The target is a cupin domain-containing protein from Chelatococcus asaccharovorans, and the sequence shown may be one domain of it.

Target sequence: MPAGFESPWHMHRSEDESFYVLEGQMSVIFEDGRRLLQAGDFAIGPRNVPHGFRIEGDQSTRILLMTTGSDFADFIAETSVPSNAPPAAPDMTLLMAAAERHNIAILGPLPR

The binder is a nanobody, starting from this sequence: EVQLVESGGGLVQAGGSLRLSCVASGINIGTRNMAWYRQPPGNERDWVATIYGDKLYYADSVKGRFTVSRDNAKNTLYLQMNSLEPEDTATYYCWDLKNQIWGQGTLVTVSS

The site centres on a target strand, Ala105 to Gly108, and the tail beyond it, including Pro109 and Arg112. A nearby target helix presents Met92, Thr93, Met96 and Glu100, while Trp9, Met11, Arg13, Glu31 and Pro50 complete the surface. Numbering is sequential along each chain and follows no antibody scheme.

Every structure and every effect on binding here comes from computation, not experiment. Each step mutates the best design so far, called the template.

## Step 1: Lys55Arg

The binder's Lys55, in CDR2, lies near the target's like-charged Arg13. Does Lys55Arg improve predicted affinity?

No, it is about equal, so the template stays. Arginine forms a salt bridge with target Glu100 but remains near Arg13, where repulsion may limit the benefit.

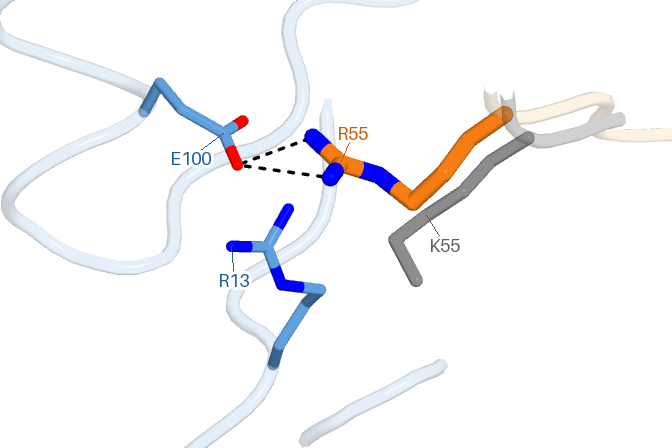
Lys55Arg is shown with the old side chain in gray, the new one in orange, and target Arg13 and Glu100 in blue. These views use one predicted model apiece and draw its polar contacts as dashes; the text counts only contacts that most of the models share.

## Step 2: Lys98Asn

In CDR3, Lys98 only grazes the target's Met92, Thr93 and Met96. Is the Lys98Asn variant predicted to be a stronger binder than the template, or a weaker one?

A stronger binder, and it becomes the template. Asn98 hydrogen-bonds to target Thr93 and rests against Met96, whose backbone also gains a hydrogen bond from binder Tyr52. A short, neutral amide probably fits this helix better than a long, charged chain.

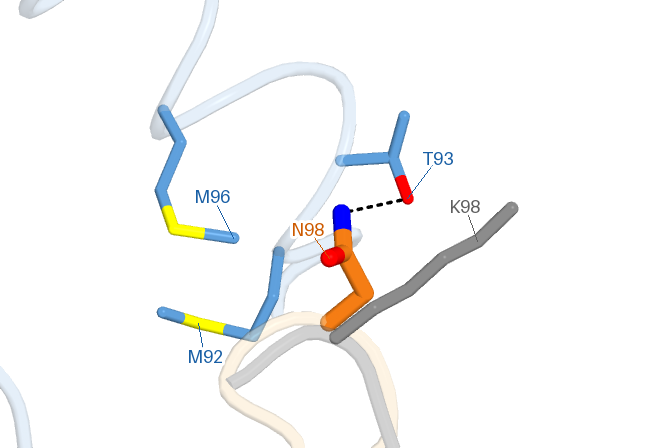
Lys98Asn is shown with target Met92, Thr93 and Met96.

## Step 3: Thr50Trp

Thr50, in CDR2, lies against target Leu107 and hydrogen-bonds to its backbone. Would Thr50Trp make a stronger or a weaker candidate?

Far weaker, the prediction suggests. No reliable binding arrangement emerges, so the new contacts are unknown. Tryptophan lacks the hydroxyl and is probably too large to sit so close to the strand.

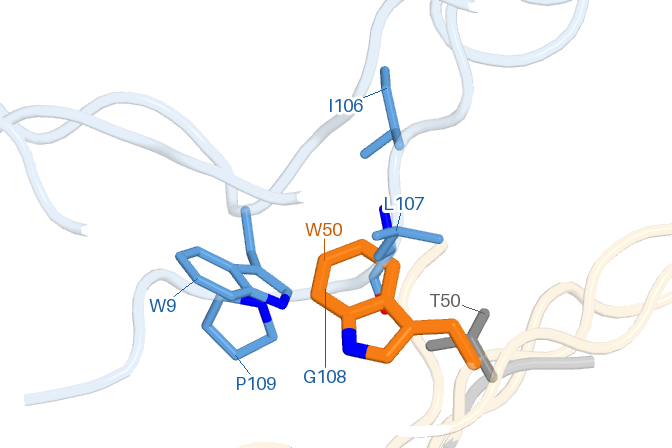
Thr50Trp is laid onto the template's pose, with target Trp9 and Ile106 to Pro109.

## Step 4: Thr50Ser and Tyr52Lys

While Thr50 holds target Leu107, its CDR2 neighbour Tyr52 hydrogen-bonds to target Met96 and touches Glu100, Ala105 and Ile106. Do Thr50Ser and Tyr52Lys together give better affinity?

No, computed affinity is poorer. Serine keeps both interactions with target Leu107, but lysine reaches only Ala105. Losing tyrosine's hold on the helix may contribute, though the two mutations cannot be separated.

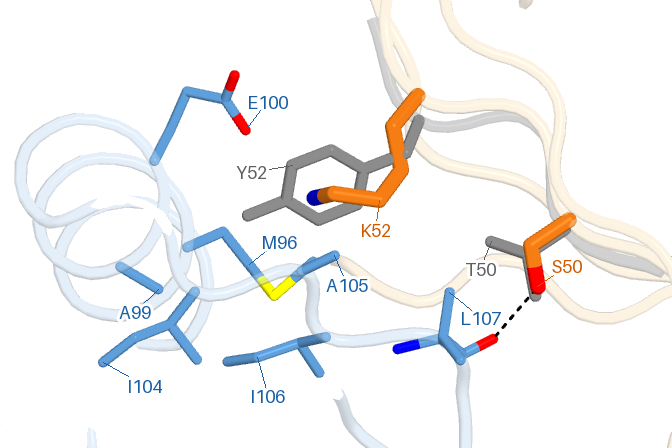
Tyr52Lys and Thr50Ser appear with target residues including Met96, Glu100, Ala105 and Leu107.

## Step 5: Tyr52Asp and Asn98Leu

The binder's Tyr52 spans the target's helix and strand, and its Asn98 meets target Thr93 and Met96. Which better describes a variant with Tyr52Asp and Asn98Leu, stronger or weaker?

Neither; it is predicted to bind equivalently and is not kept. Asp52 sits near the like-charged target Glu100, while Leu98 leans on target Met92 and Thr93. Binder Asn33 gains a hydrogen bond to the backbone of target Ile106, so gains may offset losses.

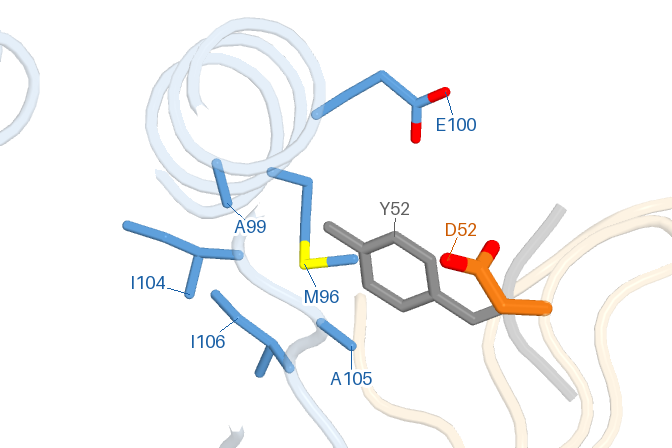
Tyr52Asp appears with target residues including Met96, Glu100, Ala105 and Ile106.

## Step 6: Ala59Lys

Ala59, in CDR2, scarcely reaches target Glu31. Would Ala59Lys strengthen or weaken this candidate?

Neither; it seems equivalent in the model, and alanine stays. Lysine makes a salt bridge with target Glu31, but binder Trp47 loses contact with that residue. A surface ion pair may gain little when water already satisfies both charges.

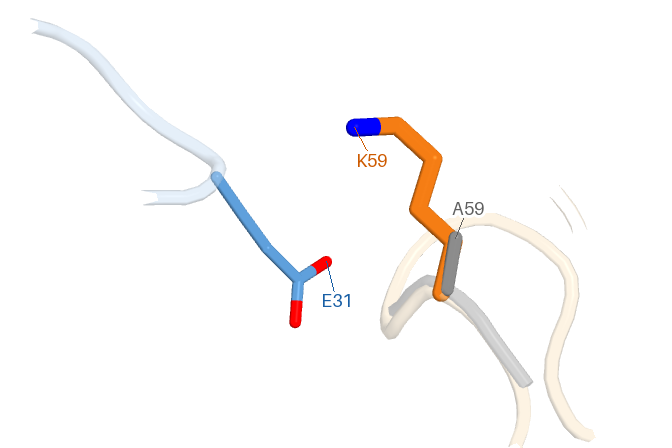
Ala59Lys is shown with target Glu31.

## Step 7: Tyr52Ala and Tyr57Phe

In CDR2, Tyr52 bridges helix and strand, and Tyr57 covers target Met11, Ala105 and Leu107. Do Tyr52Ala and Tyr57Phe improve on the template's affinity?

No, predicted affinity falls. Phe57 keeps the same partners, whereas Ala52 has no lasting contact. The space left at position 52 is a plausible cause, although the missing hydroxyl at 57 could also matter.

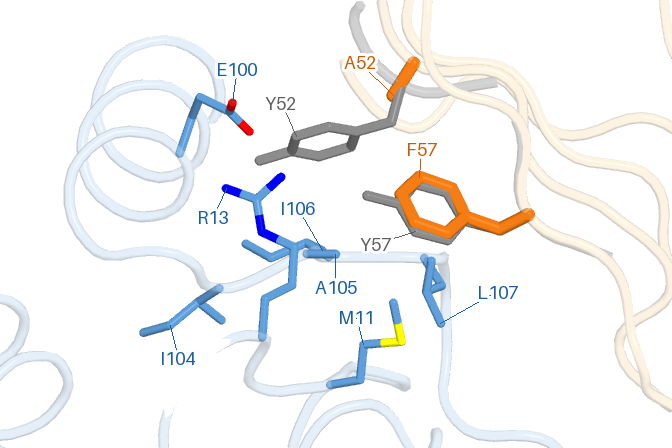
Tyr57Phe and Tyr52Ala appear with target residues including Met11, Glu100, Ala105 and Leu107.

## Step 8: Thr50Ile

The binder's Thr50 offers its hydroxyl to the backbone of target Leu107. Is the Thr50Ile variant a stronger binder or a weaker one?

A far weaker one by prediction, with no dependable placement on the target. Isoleucine branches like threonine but puts an ethyl group in place of the hydroxyl, probably crowding the strand as well as removing the bond.

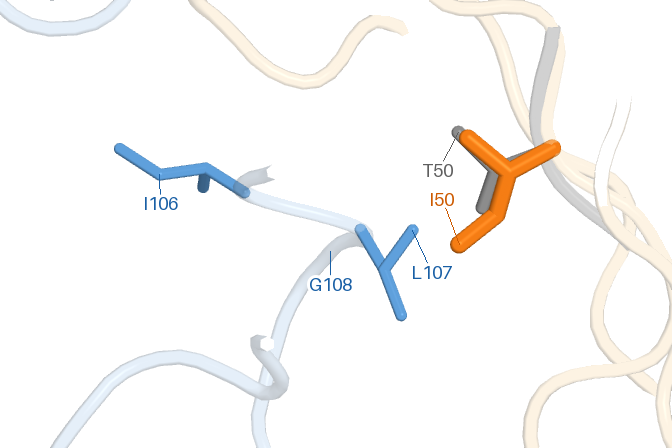
Thr50Ile is laid onto the template's pose, with target Ile106, Leu107 and Gly108.

## Step 9: Thr50Arg

Thr50Arg replaces the same small contact with target Leu107 by a long, charged hydrogen-bond donor. Would this candidate be stronger or weaker?

Much weaker, according to the model, which again finds no convincing complex. Being able to donate a hydrogen bond apparently cannot make up for excess size or charge here.

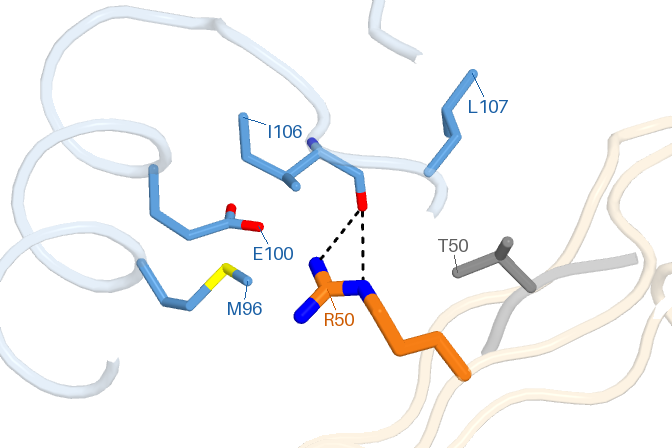
Thr50Arg is shown with target Met96, Glu100, Ile106 and Leu107.

## Step 10: Gln100Asn

The binder's Gln100, in CDR3, rests on target Met92. Does Gln100Asn give better affinity?

No, modelled affinity is poorer. Asparagine retains the amide but makes no consistent contact. Being one methylene shorter, it probably falls short of the methionine.

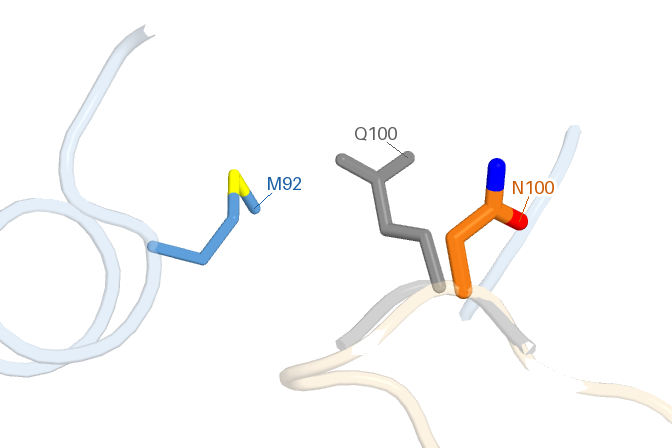
Gln100Asn is shown with target Met92.

## Step 11: Thr50Ala and Leu97Ala

Binder Thr50 bonds to target Leu107, while Leu97 in CDR3 nestles against target Met96, Ile106, Leu107 and Gly108. Do Thr50Ala and Leu97Ala yield a stronger binder or a weaker one?

A weaker one, as computed. Ala50 still touches target Leu107 without the hydrogen bond, and Ala97 merely brushes target Met92 and Met96. Binder Trp47 also loses target Glu31 and Pro50. The missing bond, the thinner hydrophobic packing or both could be responsible.

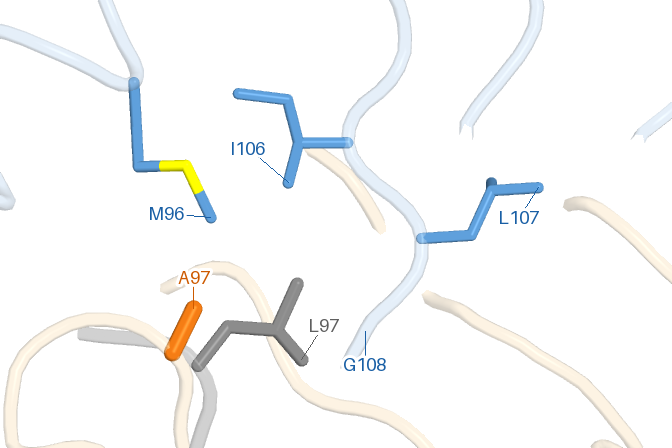
Leu97Ala is shown with target Met96, Ile106, Leu107 and Gly108.

## Step 12: Ala35Leu

Ala35, in CDR1, makes only glancing contact with target Leu107. Would Ala35Leu be a stronger or a weaker candidate?

Far weaker, the calculation indicates, and it cannot be placed with confidence. Alanine's light contact need not mean spare room: leucine may collide with the strand or with neighbouring binder side chains.

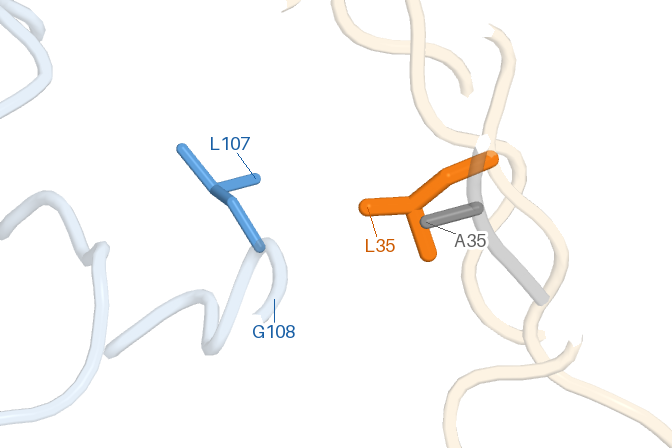
Ala35Leu is shown with target Leu107 and Gly108.

## Step 13: Tyr52Leu and Lys55Arg

Binder Tyr52 touches target Met96, Glu100, Ala105 and Ile106. In this template, Lys55 forms a salt bridge with target Glu100 and lies near Arg13. Do Tyr52Leu and Lys55Arg give better affinity?

Yes, predicted affinity improves, and this becomes the template. Leu52 touches only target Ala105, while Arg55 keeps the salt bridge and now lies against target Arg13. Flat guanidinium groups can stack despite their like charge, and the smaller leucine may let arginine settle. Since Lys55Arg alone made little difference in the starting design, the gain may depend on the combination.

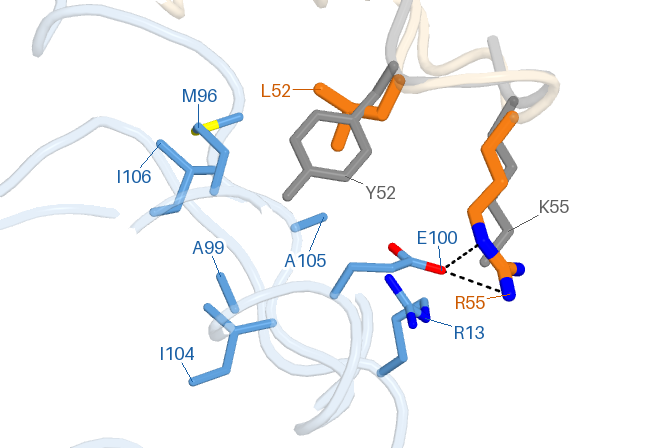
Tyr52Leu and Lys55Arg appear with target residues including Arg13, Met96, Glu100 and Ala105.

## Step 14: Leu97His

The binder's Leu97 sits between target Met96 and the strand from Ile106 to Gly108. Is the Leu97His variant better described as stronger or weaker?

Weaker, in the prediction. Histidine touches target Met92, Met96 and Ile106 but gives up Leu107 and Gly108. A flat, polar ring probably suits this greasy patch less well than leucine does.

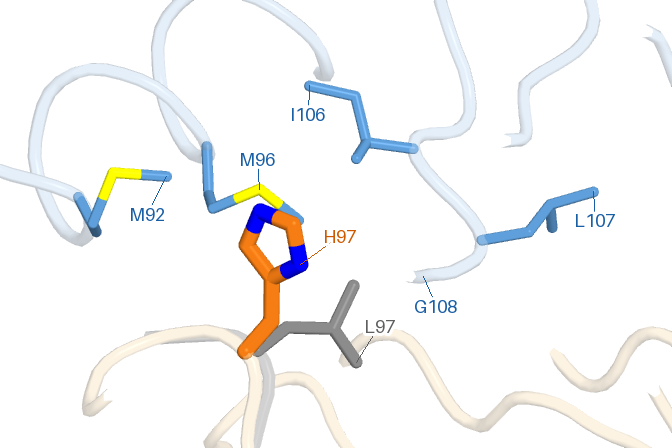
Leu97His is shown with target Met92, Met96 and Ile106 to Gly108.

## Step 15: Arg32Lys and Asn33Leu

In CDR1, Arg32 has no stable target contact, and Asn33 touches target Met96. Would Arg32Lys with Asn33Leu make a stronger or a weaker candidate?

Far weaker, it seems from the model. Lys32 remains out of contact, and Leu33 shifts to target Ile106 and Leu107. Binder Trp95 gains a strand contact, but Tyr37, Leu52 and Leu97 all lose some hold there. The new leucine may disturb the surrounding packing, though neither mutation is tested alone.

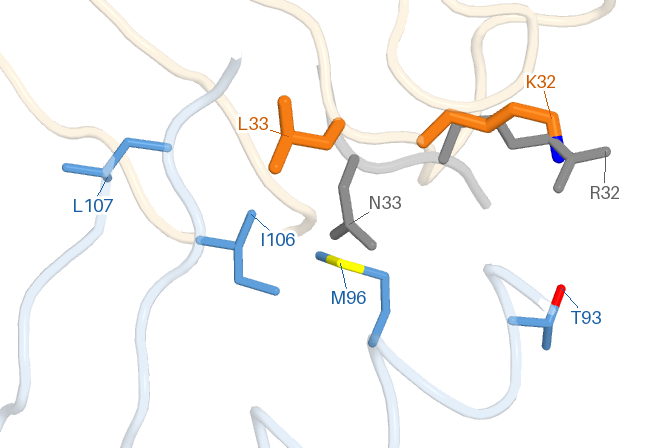
Asn33Leu and Arg32Lys appear with target Thr93, Met96, Ile106 and Leu107.

## Step 16: Asn33Tyr and Tyr57Phe

Binder Asn33 meets target Met96, and binder Tyr57 covers target Met11, Ala105 and Leu107. Do Asn33Tyr and Tyr57Phe raise affinity above the template's?

No, poorer affinity is predicted. Both keep their partners, and Tyr33 even adds a hydrogen bond to target Glu100, so the contacts do not explain the decline.

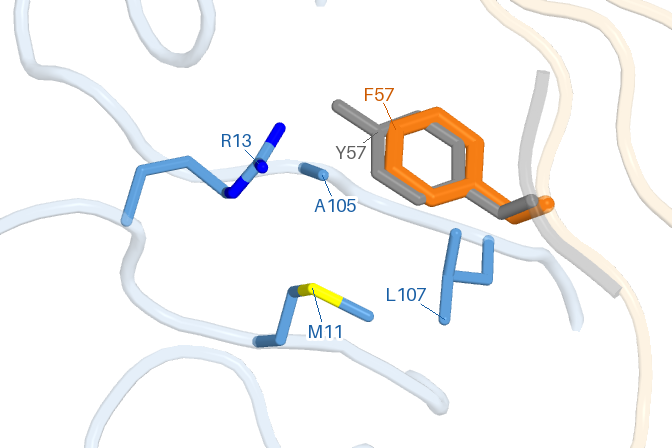
Tyr57Phe is shown with target Met11, Arg13, Ala105 and Leu107.

## Step 17: Leu52Tyr and Tyr57Trp

The binder's Leu52 and Tyr57 share target Ala105, and the tyrosine also meets target Met11 and Leu107. With Leu52Tyr and Tyr57Trp, is the binder stronger or weaker?

Much weaker, by computation. Tyr52 touches target Met96 instead of Ala105, while Trp57 retains the same partners. Two enlarged side chains may crowd CDR2, but the contacts alone do not account for so large a drop.

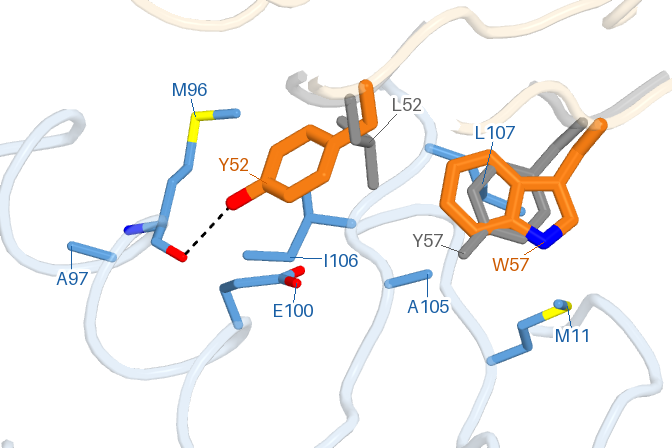
Tyr57Trp and Leu52Tyr appear with target residues including Met11, Met96, Ala105 and Leu107.

## What the target favors

The best design comes from step 13 and carries Tyr52Leu, Lys55Arg and Lys98Asn. It is predicted to bind far better than the start, with moderate confidence in its modelled interface.

Final sequence: EVQLVESGGGLVQAGGSLRLSCVASGINIGTRNMAWYRQPPGNERDWVATILGDRLYYADSVKGRFTVSRDNAKNTLYLQMNSLEPEDTATYYCWDLNNQIWGQGTLVTVSS

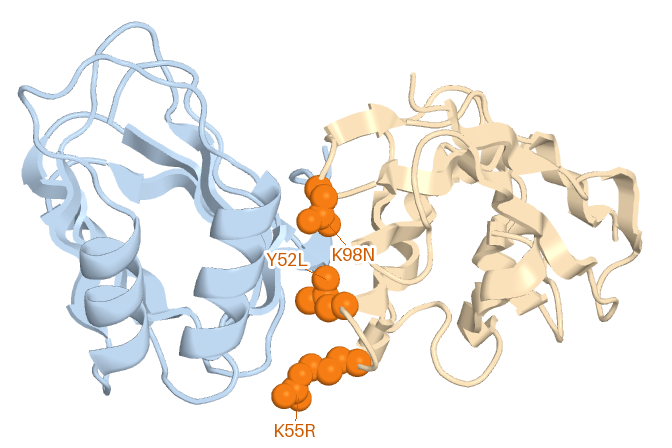
The final complex shows the target in pale blue and the binder in pale orange, with side chains that differ from the start as orange spheres.

Much of the interface rests on binder framework residues that no step mutates. Tyr37 and Trp102 meet target Pro109, as does Trp95 of CDR3. Binder Glu44 and Arg45 hold target Arg112, and binder Trp47 covers target Trp9, Glu31, Pro50 and Leu107.

Against the target strand, the predictions favor small binder residues at 35 and 50, namely alanine and a hydrogen-bonding threonine, along with leucine at 97 and tyrosine at 57. Against the helix they favor neutral amides: the binder's Asn33, Asn98 and the longer Gln100. They also favor leucine at 52 together with arginine at 55, which reaches target Glu100 and Arg13.

Above all, the predictions argue against bulk at binder positions 35 and 50, and also against a polar ring at 97 or a shorter amide at 100. Larger residues at 33 and 57 are suspect, though seen only in paired mutations. An added salt bridge alone brings no clear predicted gain, so a close fit along the strand comes first.